Mutating a minibinder against small ribosomal subunit protein uS10

The target was small ribosomal subunit protein uS10.

Target sequence: MSRGAPEMVDEPGKAFKDTGKTPVEPEVAIHRIRITLTSRNVKSLEKVCADLIRGAKDKNLKVKGPVRMPTKTLRITTRKTPCGEGSKTWDRFQMRIHKRLIDLHSPSEIVKQITSISIEPGVEVEVTIADA

Starting binder sequence: GAAERLGFEFIREDPDGTRTFRDRDGNLVRVRRTPDGFELEILEDLDPAIFRALVQSERNRRRMRRAMIEYEEDWVAANLAIAVIILEFRRRHQ

Computed backbone of the complex, before any changes:
């Protein structure tokens, strides 16, 4: 058990004045990483999100999400080429793109492990490193 | 900017915000923003079998999805990039 609450805090906006408390610090940088997932298939998208969050939690990473962004709908309308004397009619197609965001604090190597394990067809995954 | 890079000339904007563009081959398209996305109208005749082949192709669906994502902040550019996919497919197959 901890022999007292450590004074080390990992809070945003707080300056940590004593960086010498650990005798050896690894050079692995912790990044703020955003994983953006998009798909036409909502069930596949949710499965990949759940797998990624579970993988991140299994590696004891700080994880937020999934955030459900508004679904974007593309509607395409075209004129049908008449076959003979037919009246002018329209053809239509609709496609919905669902989007989720997952935010992590992690070394980039671990994110690559997590994202490479479980990718379903039709789900696109984009990793952005936001070091701010 | 983005319309010129995609090979489109702006023609007009209607009172509802719908914009009309013309490509280098003279094909007309109308693009508009909707509350849940955007709408693209191809004003050129397209064979229904060719349109079906286009929208049923997973390759073309991925290209359209990628355009929606890449130009997420610019609904005009997104629509015009999708129009390029459609008009190229039409030219090749019709």
């Amino acid at each position: 058990m901890s022999r007292g609450a450590p004074e080390m805090v990992d809070e945003p906006g707080k300056a940590f004045k004593d960086t010498g408390k650990t005798p050896v610090e690894p050079e692995v940088a912790i990044h703020r990483i955003r994983i953006t997932l998009t798909s036409r298939n909502v069930k596949s998208l949710e499965k990949v999100c759940a797998d990624l969050i579970r993988g991140a939690k299994d590696k004891n990473l700080k994880v937020k999400g999934p955030v459900r962004m508004p679904t974007k709908t593309l509607r395409i309308t075209t004129r049908k080429t008449p076959c003979g004397e037919g009246s002018k009619t329209w053809d239509r197609f609709q496609m919905r793109i669902h989007k989720r965001l997952i935010d992590l604090h992690s070394p980039s190597e671990i994110v690559k492990q997590i994202t490479s394990i479980s990718i379903e067809p039709g789900v696109e995954v984009e990793v952005t490193i936001a070091d701010a | 900017g983005a319309a010129e890079r995609l090979g489109f000339e702006f023609i007009r904007e209607d009172p509802d915000g719908t914009r009309t563009f013309r490509d280098r081959d003279g094909n007309l398209v109308r693009v508009r923003r909707t509350p849940d996305g955007f709408e693209l109208e191809i004003l050129e005749d397209l064979d229904p079998a060719i349109f079906r082949a286009l929208v049923q192709s997973e390759r073309n669906r991925r290209r359209m999805r990628r355009a929606m994502i890449e130009y997420e902040e610019d609904w005009v550019a997104a629509n015009l990039a999708i129009a390029v996919i459609i008009l190229e497919f039409r030219r090749r197959h019709q």

All structures and binding effects described here were computed, and only experiments could confirm them.

1. The double mutation p.Arg61Gln/p.Glu72Asp was predicted to be tolerated, leaving the binder about level with the starting design. Arg61, in the binder's third helix, had lain against target Met95 and Arg40, which put two positive charges close together. Neutral Gln61 formed a hydrogen bond with Arg40 instead, although binder Glu58 lost its salt bridge to that arginine. In the loop after the helix, Asp72 kept the glutamate's salt bridge to target Lys99 and backbone hydrogen bond to target Lys72, and added a salt bridge to the latter. These exchanges brought no clear net gain, so the starting design remained the current lead.

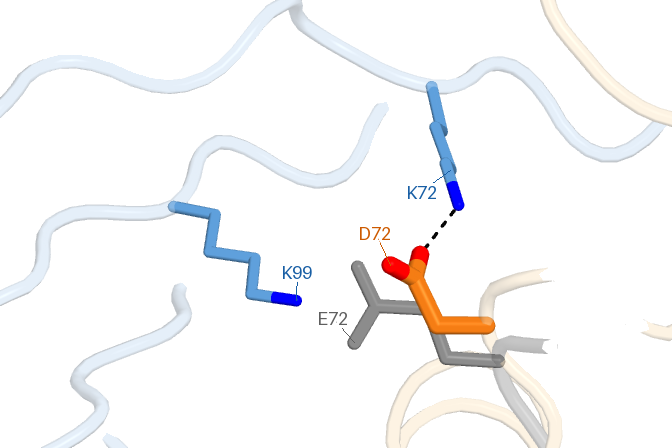
The p.Glu72Asp site with target Lys72 and Lys99, showing the old side chain in gray, the new one in orange and target residues in blue. Here and below, any dashes link polar atoms that lie close in one sampled model; some don't hold up in repeat predictions, and the text doesn't count them.

2. With p.Leu40His, predicted affinity decreased sharply. Leu40 sat in the binder's fourth strand, which paired with a target strand, and its backbone formed hydrogen bonds with target Arg75 and Thr77. His40 kept only the link to Arg75. Nearby, binder Asp36 lost a hydrogen bond to target Thr73, while Glu39 and Ile42 slipped away from target Arg75 and Thr78, respectively. New contacts elsewhere did not compensate. A polar, rigid ring probably fitted poorly in the space leucine had filled, disturbing the strand pairing. The mutation was dropped.

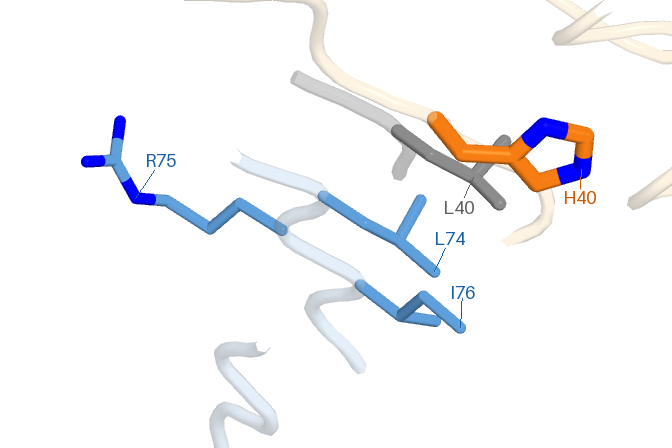
The p.Leu40His site with target Leu74, Arg75 and Ile76.

3. The pair p.Arg61Gln/p.Glu70Arg outperformed the current lead in silico. Gln61 again replaced a like-charge encounter with a hydrogen bond to target Arg40. Position 70, also in the third helix, had no persistent target contact as either glutamate or arginine. Binder Glu58 lost its salt bridge to Arg40, and binder Glu72 lost its backbone hydrogen bond to target Lys72. Relief of charge repulsion was a plausible contribution, but Gln61 had also been present in the first variant, which gained nothing, and neither mutation was tested alone. Both were carried forward in the new lead.

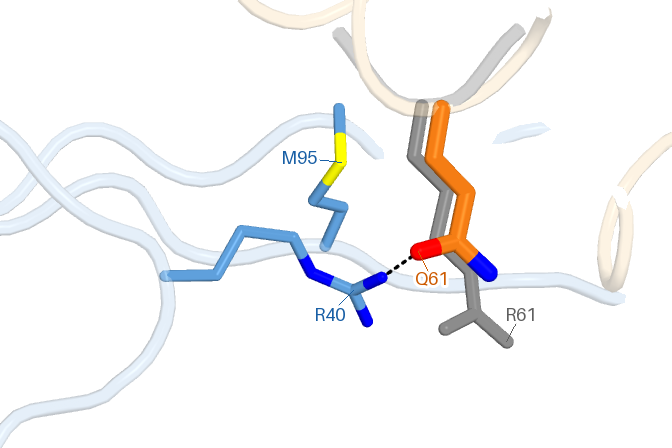
The p.Arg61Gln site with target Arg40 and Met95.

4. The mutation p.Glu72Ile was predicted to be severely damaging. In the current lead, this loop glutamate formed a salt bridge with target Lys99. With isoleucine, the calculation could not place the binder on the target reliably, so no new contacts could be assigned. A branched hydrocarbon cannot pair with a lysine's charge, and the result suggested that an acidic group here helped to position the binder. Glu72 was retained.

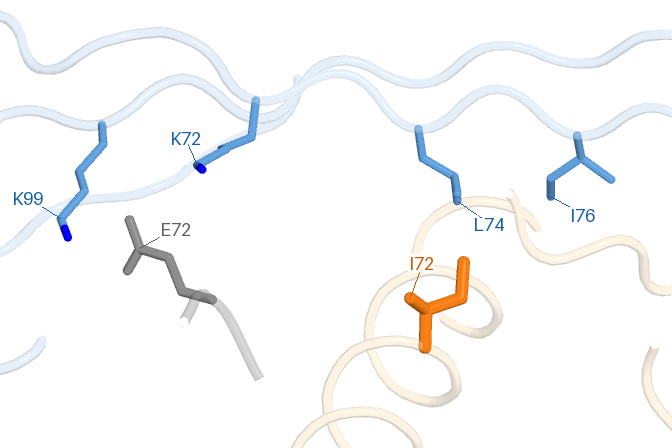
The p.Glu72Ile variant superimposed on the earlier design's pose, with target Lys72, Leu74, Ile76 and Lys99.

5. For p.Thr34Trp, predicted affinity was lower than that of the current lead. Thr34, in the binder's third strand, had only grazed target Arg75, and the much larger tryptophan did no more. An indole ring can stack against arginine, but no such interaction emerged. The contacts did not explain the decline, and the mutation was discarded.

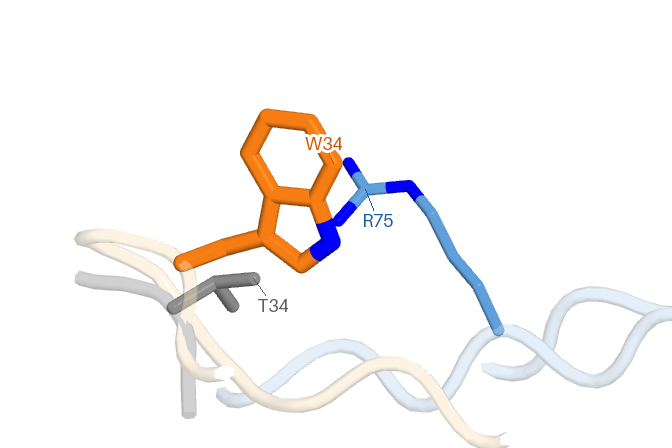
The p.Thr34Trp site with target Arg75.

6. The substitution p.Arg65Phe was predicted to be advantageous. Arg65, in the third helix, had rested on target Ile97 and formed a salt bridge with target Glu124. Phenylalanine gave up that charge pair but lay against a broader patch made of target Thr38, Ser39, Arg40, Ile97 and Glu124. Binder Glu58 regained its salt bridge to Arg40, and Gln61 settled against target Phe93 and Met95, while binder Met64 and Met68 lost contact with target Leu74 and Lys72, respectively. The flat ring probably covered this part of the target's sheet better than a flexible, charged chain had. Removing another positive charge from the vicinity of Arg40 may also have helped. This variant became the current lead.

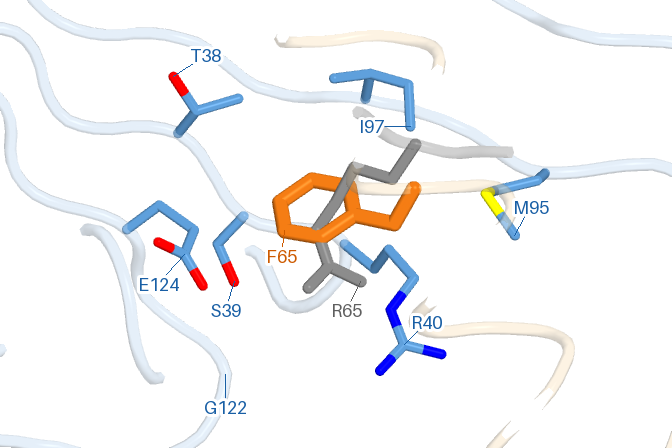
The p.Arg65Phe site with target Thr38, Ser39, Arg40, Met95, Ile97, Gly122 and Glu124.

7. Tested alone, p.Glu72Asp left predicted affinity essentially unchanged. The shorter acid preserved the loop's salt bridge to target Lys99 and added both a salt bridge and a backbone hydrogen bond to target Lys72. Binder Phe38 also came into contact with that lysine. Set beside the isoleucine result, this suggested that negative charge mattered more at position 72 than side-chain length. The extra contacts offered no clear advantage, and the current lead kept its glutamate.

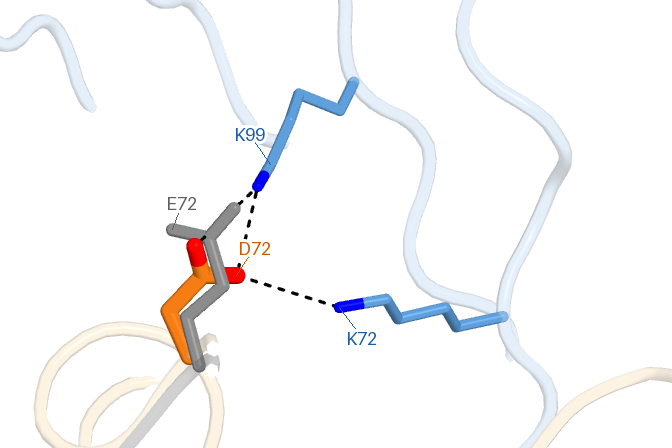
The p.Glu72Asp site with target Lys72 and Lys99.

8. The combination p.Leu43Tyr/p.Phe51Ile underperformed in silico. In the loop after the fourth strand, Leu43 had made only marginal contact with target Arg79, whereas tyrosine reached Arg79, Thr81 and Pro82. In the second helix, Phe51 had spanned target Ile76, Thr78, Asp91, Arg92 and Phe93, but isoleucine touched only Thr78. Binder Glu41 and Ile42 also lost their packing against target Trp90 and Thr78, respectively. Isoleucine is hydrophobic but has less reach than phenylalanine, so an underfilled patch was a likely cause, although the two mutations were not separated. Neither was kept.

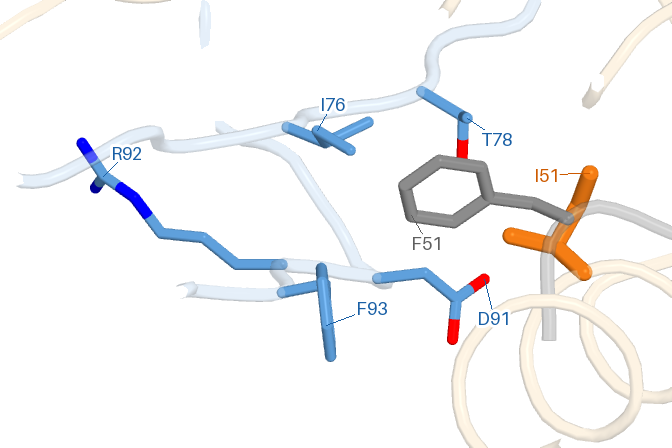
The p.Phe51Ile site with target Ile76, Thr78, Asp91, Arg92 and Phe93.

9. The calculation strongly disfavored p.Phe51Thr/p.Glu72Gln. Like isoleucine before it, the small threonine at position 51 retained only target Thr78 from the patch that phenylalanine had covered. Gln72, similar in shape to glutamate but uncharged, lost the salt bridge to target Lys99 and merely brushed target Glu126. Each change removed a feature that earlier variants had suggested was useful, but their shares of the decline could not be determined. The current lead stood.

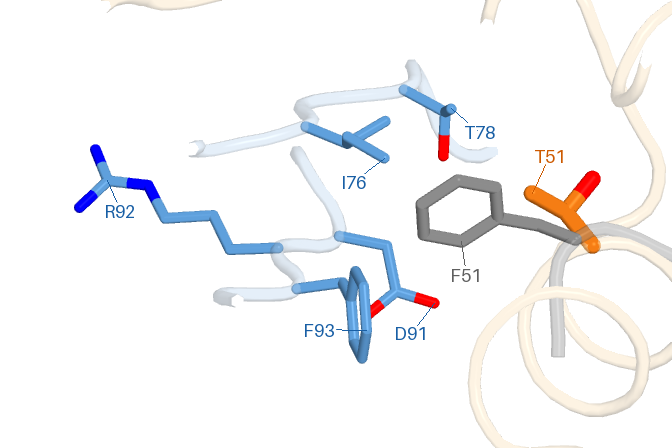
The p.Phe51Thr site with target Ile76, Thr78, Asp91, Arg92 and Phe93.

10. With p.Arg66Leu, predicted affinity stayed about the same. Arg66, in the third helix, had formed a salt bridge with target Glu124, and leucine simply rested against that residue. Binder Arg62, one helical turn away, took over the charge pairing, and binder Leu46 gained backbone hydrogen bonding to target Thr81. The neighboring arginine may have cushioned the loss of charge. The mutation was not adopted.

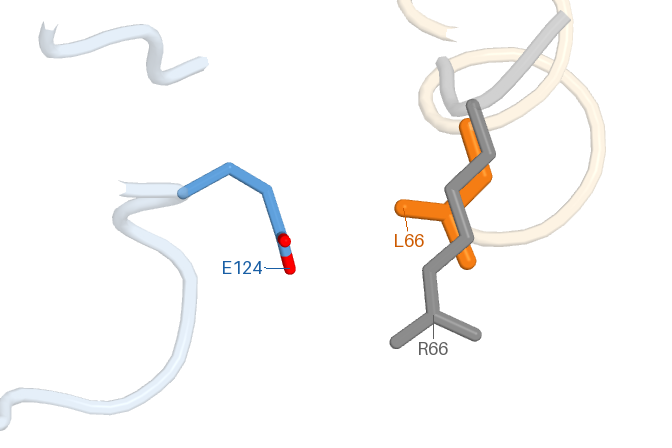
The p.Arg66Leu site with target Glu124.

11. The variant p.Ile42Met/p.Leu46Glu was predicted to be tolerated. In the fourth strand, Met42 maintained the backbone pairing with target Thr77 but lost isoleucine's packing against target Thr78. In the following loop, Glu46 still touched Thr78 but lacked leucine's backbone hydrogen bonding to target Arg79. Binder Phe51 also lost contact with target Arg92. This end of the paired strand apparently allowed some loosening, but with no gain the current lead was unchanged.

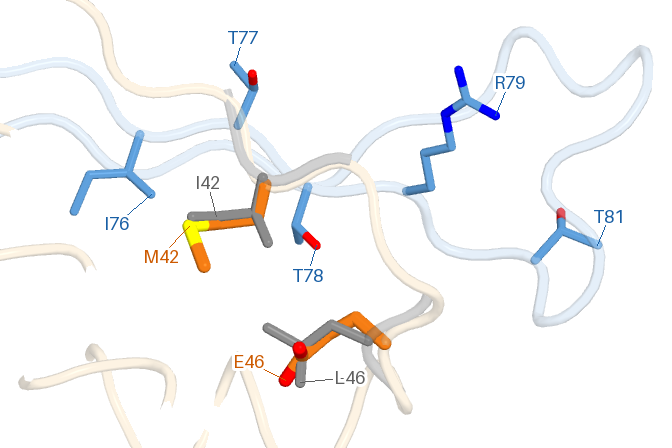
The p.Ile42Met/p.Leu46Glu sites with target Ile76, Thr77, Thr78, Arg79 and Thr81.

12. The mutation p.Asp36Asn performed on a par with the current lead in silico. Asp36, in the loop before the fourth strand, had combined backbone pairing to target Thr73 with a salt bridge to target Arg75. Asparagine preserved the pairing but lost the salt bridge, and binder Glu41 moved off target Trp90. This charge pair therefore seemed dispensable, perhaps because exposed charges are already well satisfied by water. Asp36 stayed in place.

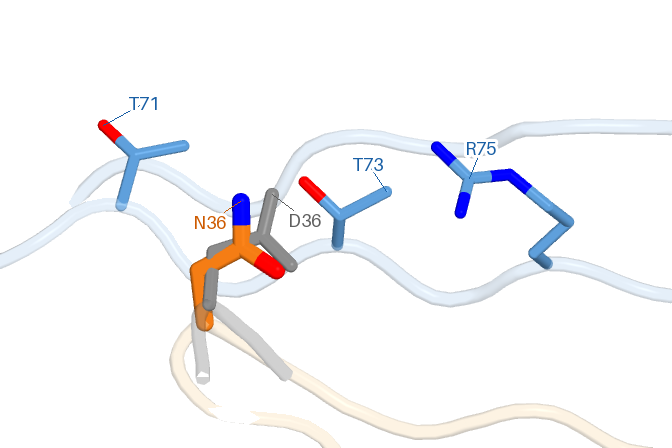
The p.Asp36Asn site with target Thr71, Thr73 and Arg75.

13. Predicted affinity decreased with p.Gly37Thr/p.Met64Ala. Gly37, in the fourth strand, had scarcely met target Thr73, while threonine lay against both Thr73 and Arg75. That arginine exchanged its salt bridge with binder Asp36 for one with Glu39. In the third helix, Met64 had covered target Phe93 and Met95, but alanine only skimmed Leu74 and Met95. Binder Phe51 lost contact with Phe93 as well, and Ile42 with target Thr78. Uncovering hydrophobic surface could have accounted for the decline, as could strain from replacing a flexible glycine. Both mutations were set aside.

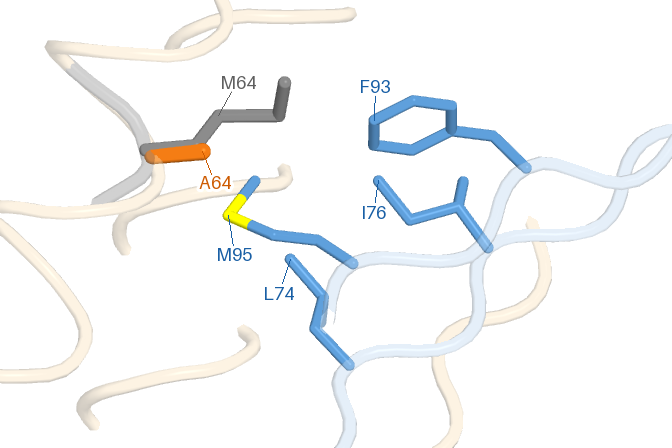
The p.Met64Ala site with target Leu74, Ile76, Phe93 and Met95.

14. The calculation was indifferent to p.Pro48Thr. Pro48, in the second helix, had leaned on target Lys80, and threonine leaned on target Asp91 instead. One modest contact replaced another, suggesting that proline's rigid ring was not essential here. The current lead was retained.

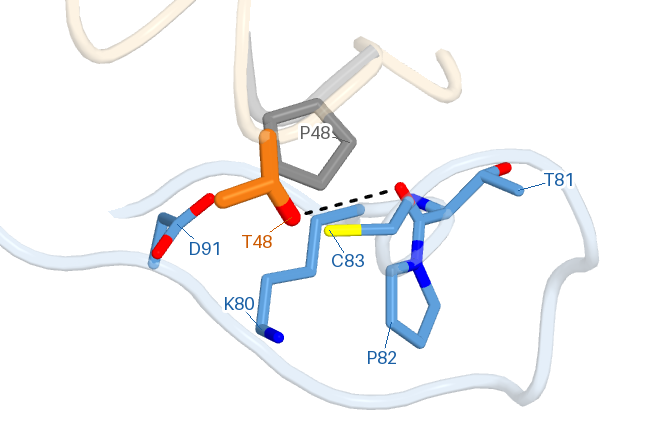
The p.Pro48Thr site with target Lys80, Thr81, Pro82, Cys83 and Asp91.

15. For p.Arg66Tyr, predicted affinity was neither clearly higher nor lower. Tyrosine, whose hydroxyl can donate a hydrogen bond to a carboxylate, replaced this helical arginine's salt bridge to target Glu124 with a hydrogen bond. Charged, aliphatic and aromatic side chains had now performed similarly at position 66, implying that it placed few demands on chemistry. The mutation was not carried forward.

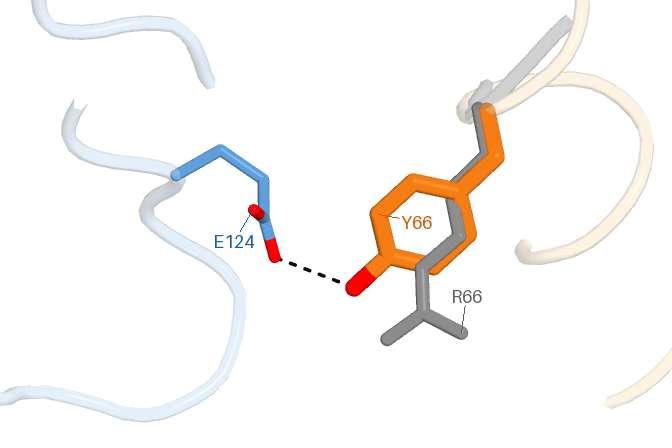
The p.Arg66Tyr site with target Glu124.

16. Predicted affinity increased with p.Phe38Asn. In the fourth strand, asparagine made the same backbone hydrogen bonds to target Thr73 and Arg75 as phenylalanine had. The contact changes lay elsewhere: binder Glu39 gained a salt bridge to Arg75, Asp45 came against target Pro82, and Arg33 approached the like-charged target Lys72. The smaller, polar side chain may have let the strand settle differently, but the contacts gave no firm explanation. This variant became the current lead.

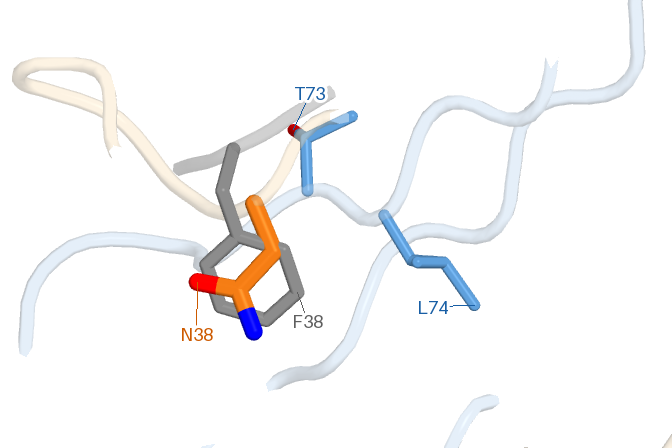
The p.Phe38Asn site with target Thr73 and Leu74.

The best design overall carried p.Phe38Asn/p.Arg61Gln/p.Arg65Phe/p.Glu70Arg. Its predicted affinity was far higher than that of the starting binder, and its interface was modelled with confidence.

Final binder sequence: GAAERLGFEFIREDPDGTRTFRDRDGNLVRVRRTPDGNELEILEDLDPAIFRALVQSERNQRRMFRAMIRYEEDWVAANLAIAVIILEFRRRHQ

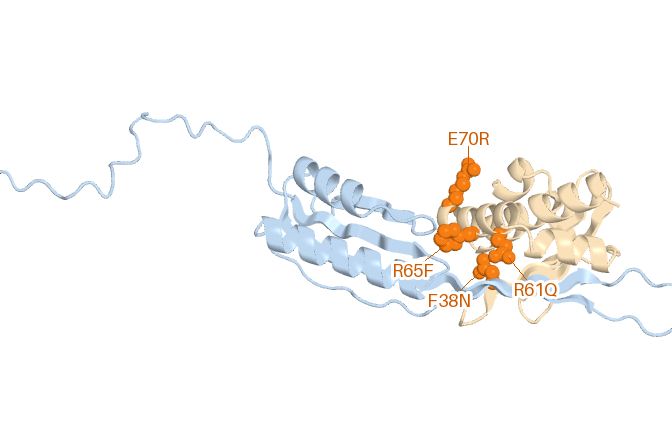
The whole final complex, with the target in pale blue, the binder in pale orange and the side chains that differ from the start as orange spheres.

Against uS10, the predictions favored a binder strand paired with target Thr73, Arg75 and Thr77 through the backbones of residues 36, 38, 40 and 42. Leucine suited position 40 far better than histidine, and asparagine suited position 38 better than phenylalanine. Alongside this strand, the calculations favored broad hydrophobic coverage from the helices. Phe65 over target Thr38, Arg40 and Ile97 had the most direct support, while Phe51 and Met64 around target Phe93 were supported by paired mutations only.

Charge appeared to matter selectively. The predictions favored glutamate or aspartate at binder position 72, facing target Lys99, and accepted neutral Gln61 beside target Arg40, whose benefit was seen only together with Arg70. The salt bridges from binder positions 36 and 66 were replaceable, and positions 42, 46 and 48 allowed some variation. The changes to avoid, by these calculations, were removing the acid at 72, disturbing the strand at 40, adding tryptophan at 34 and, less certainly, shrinking the side chains at 51 or 64.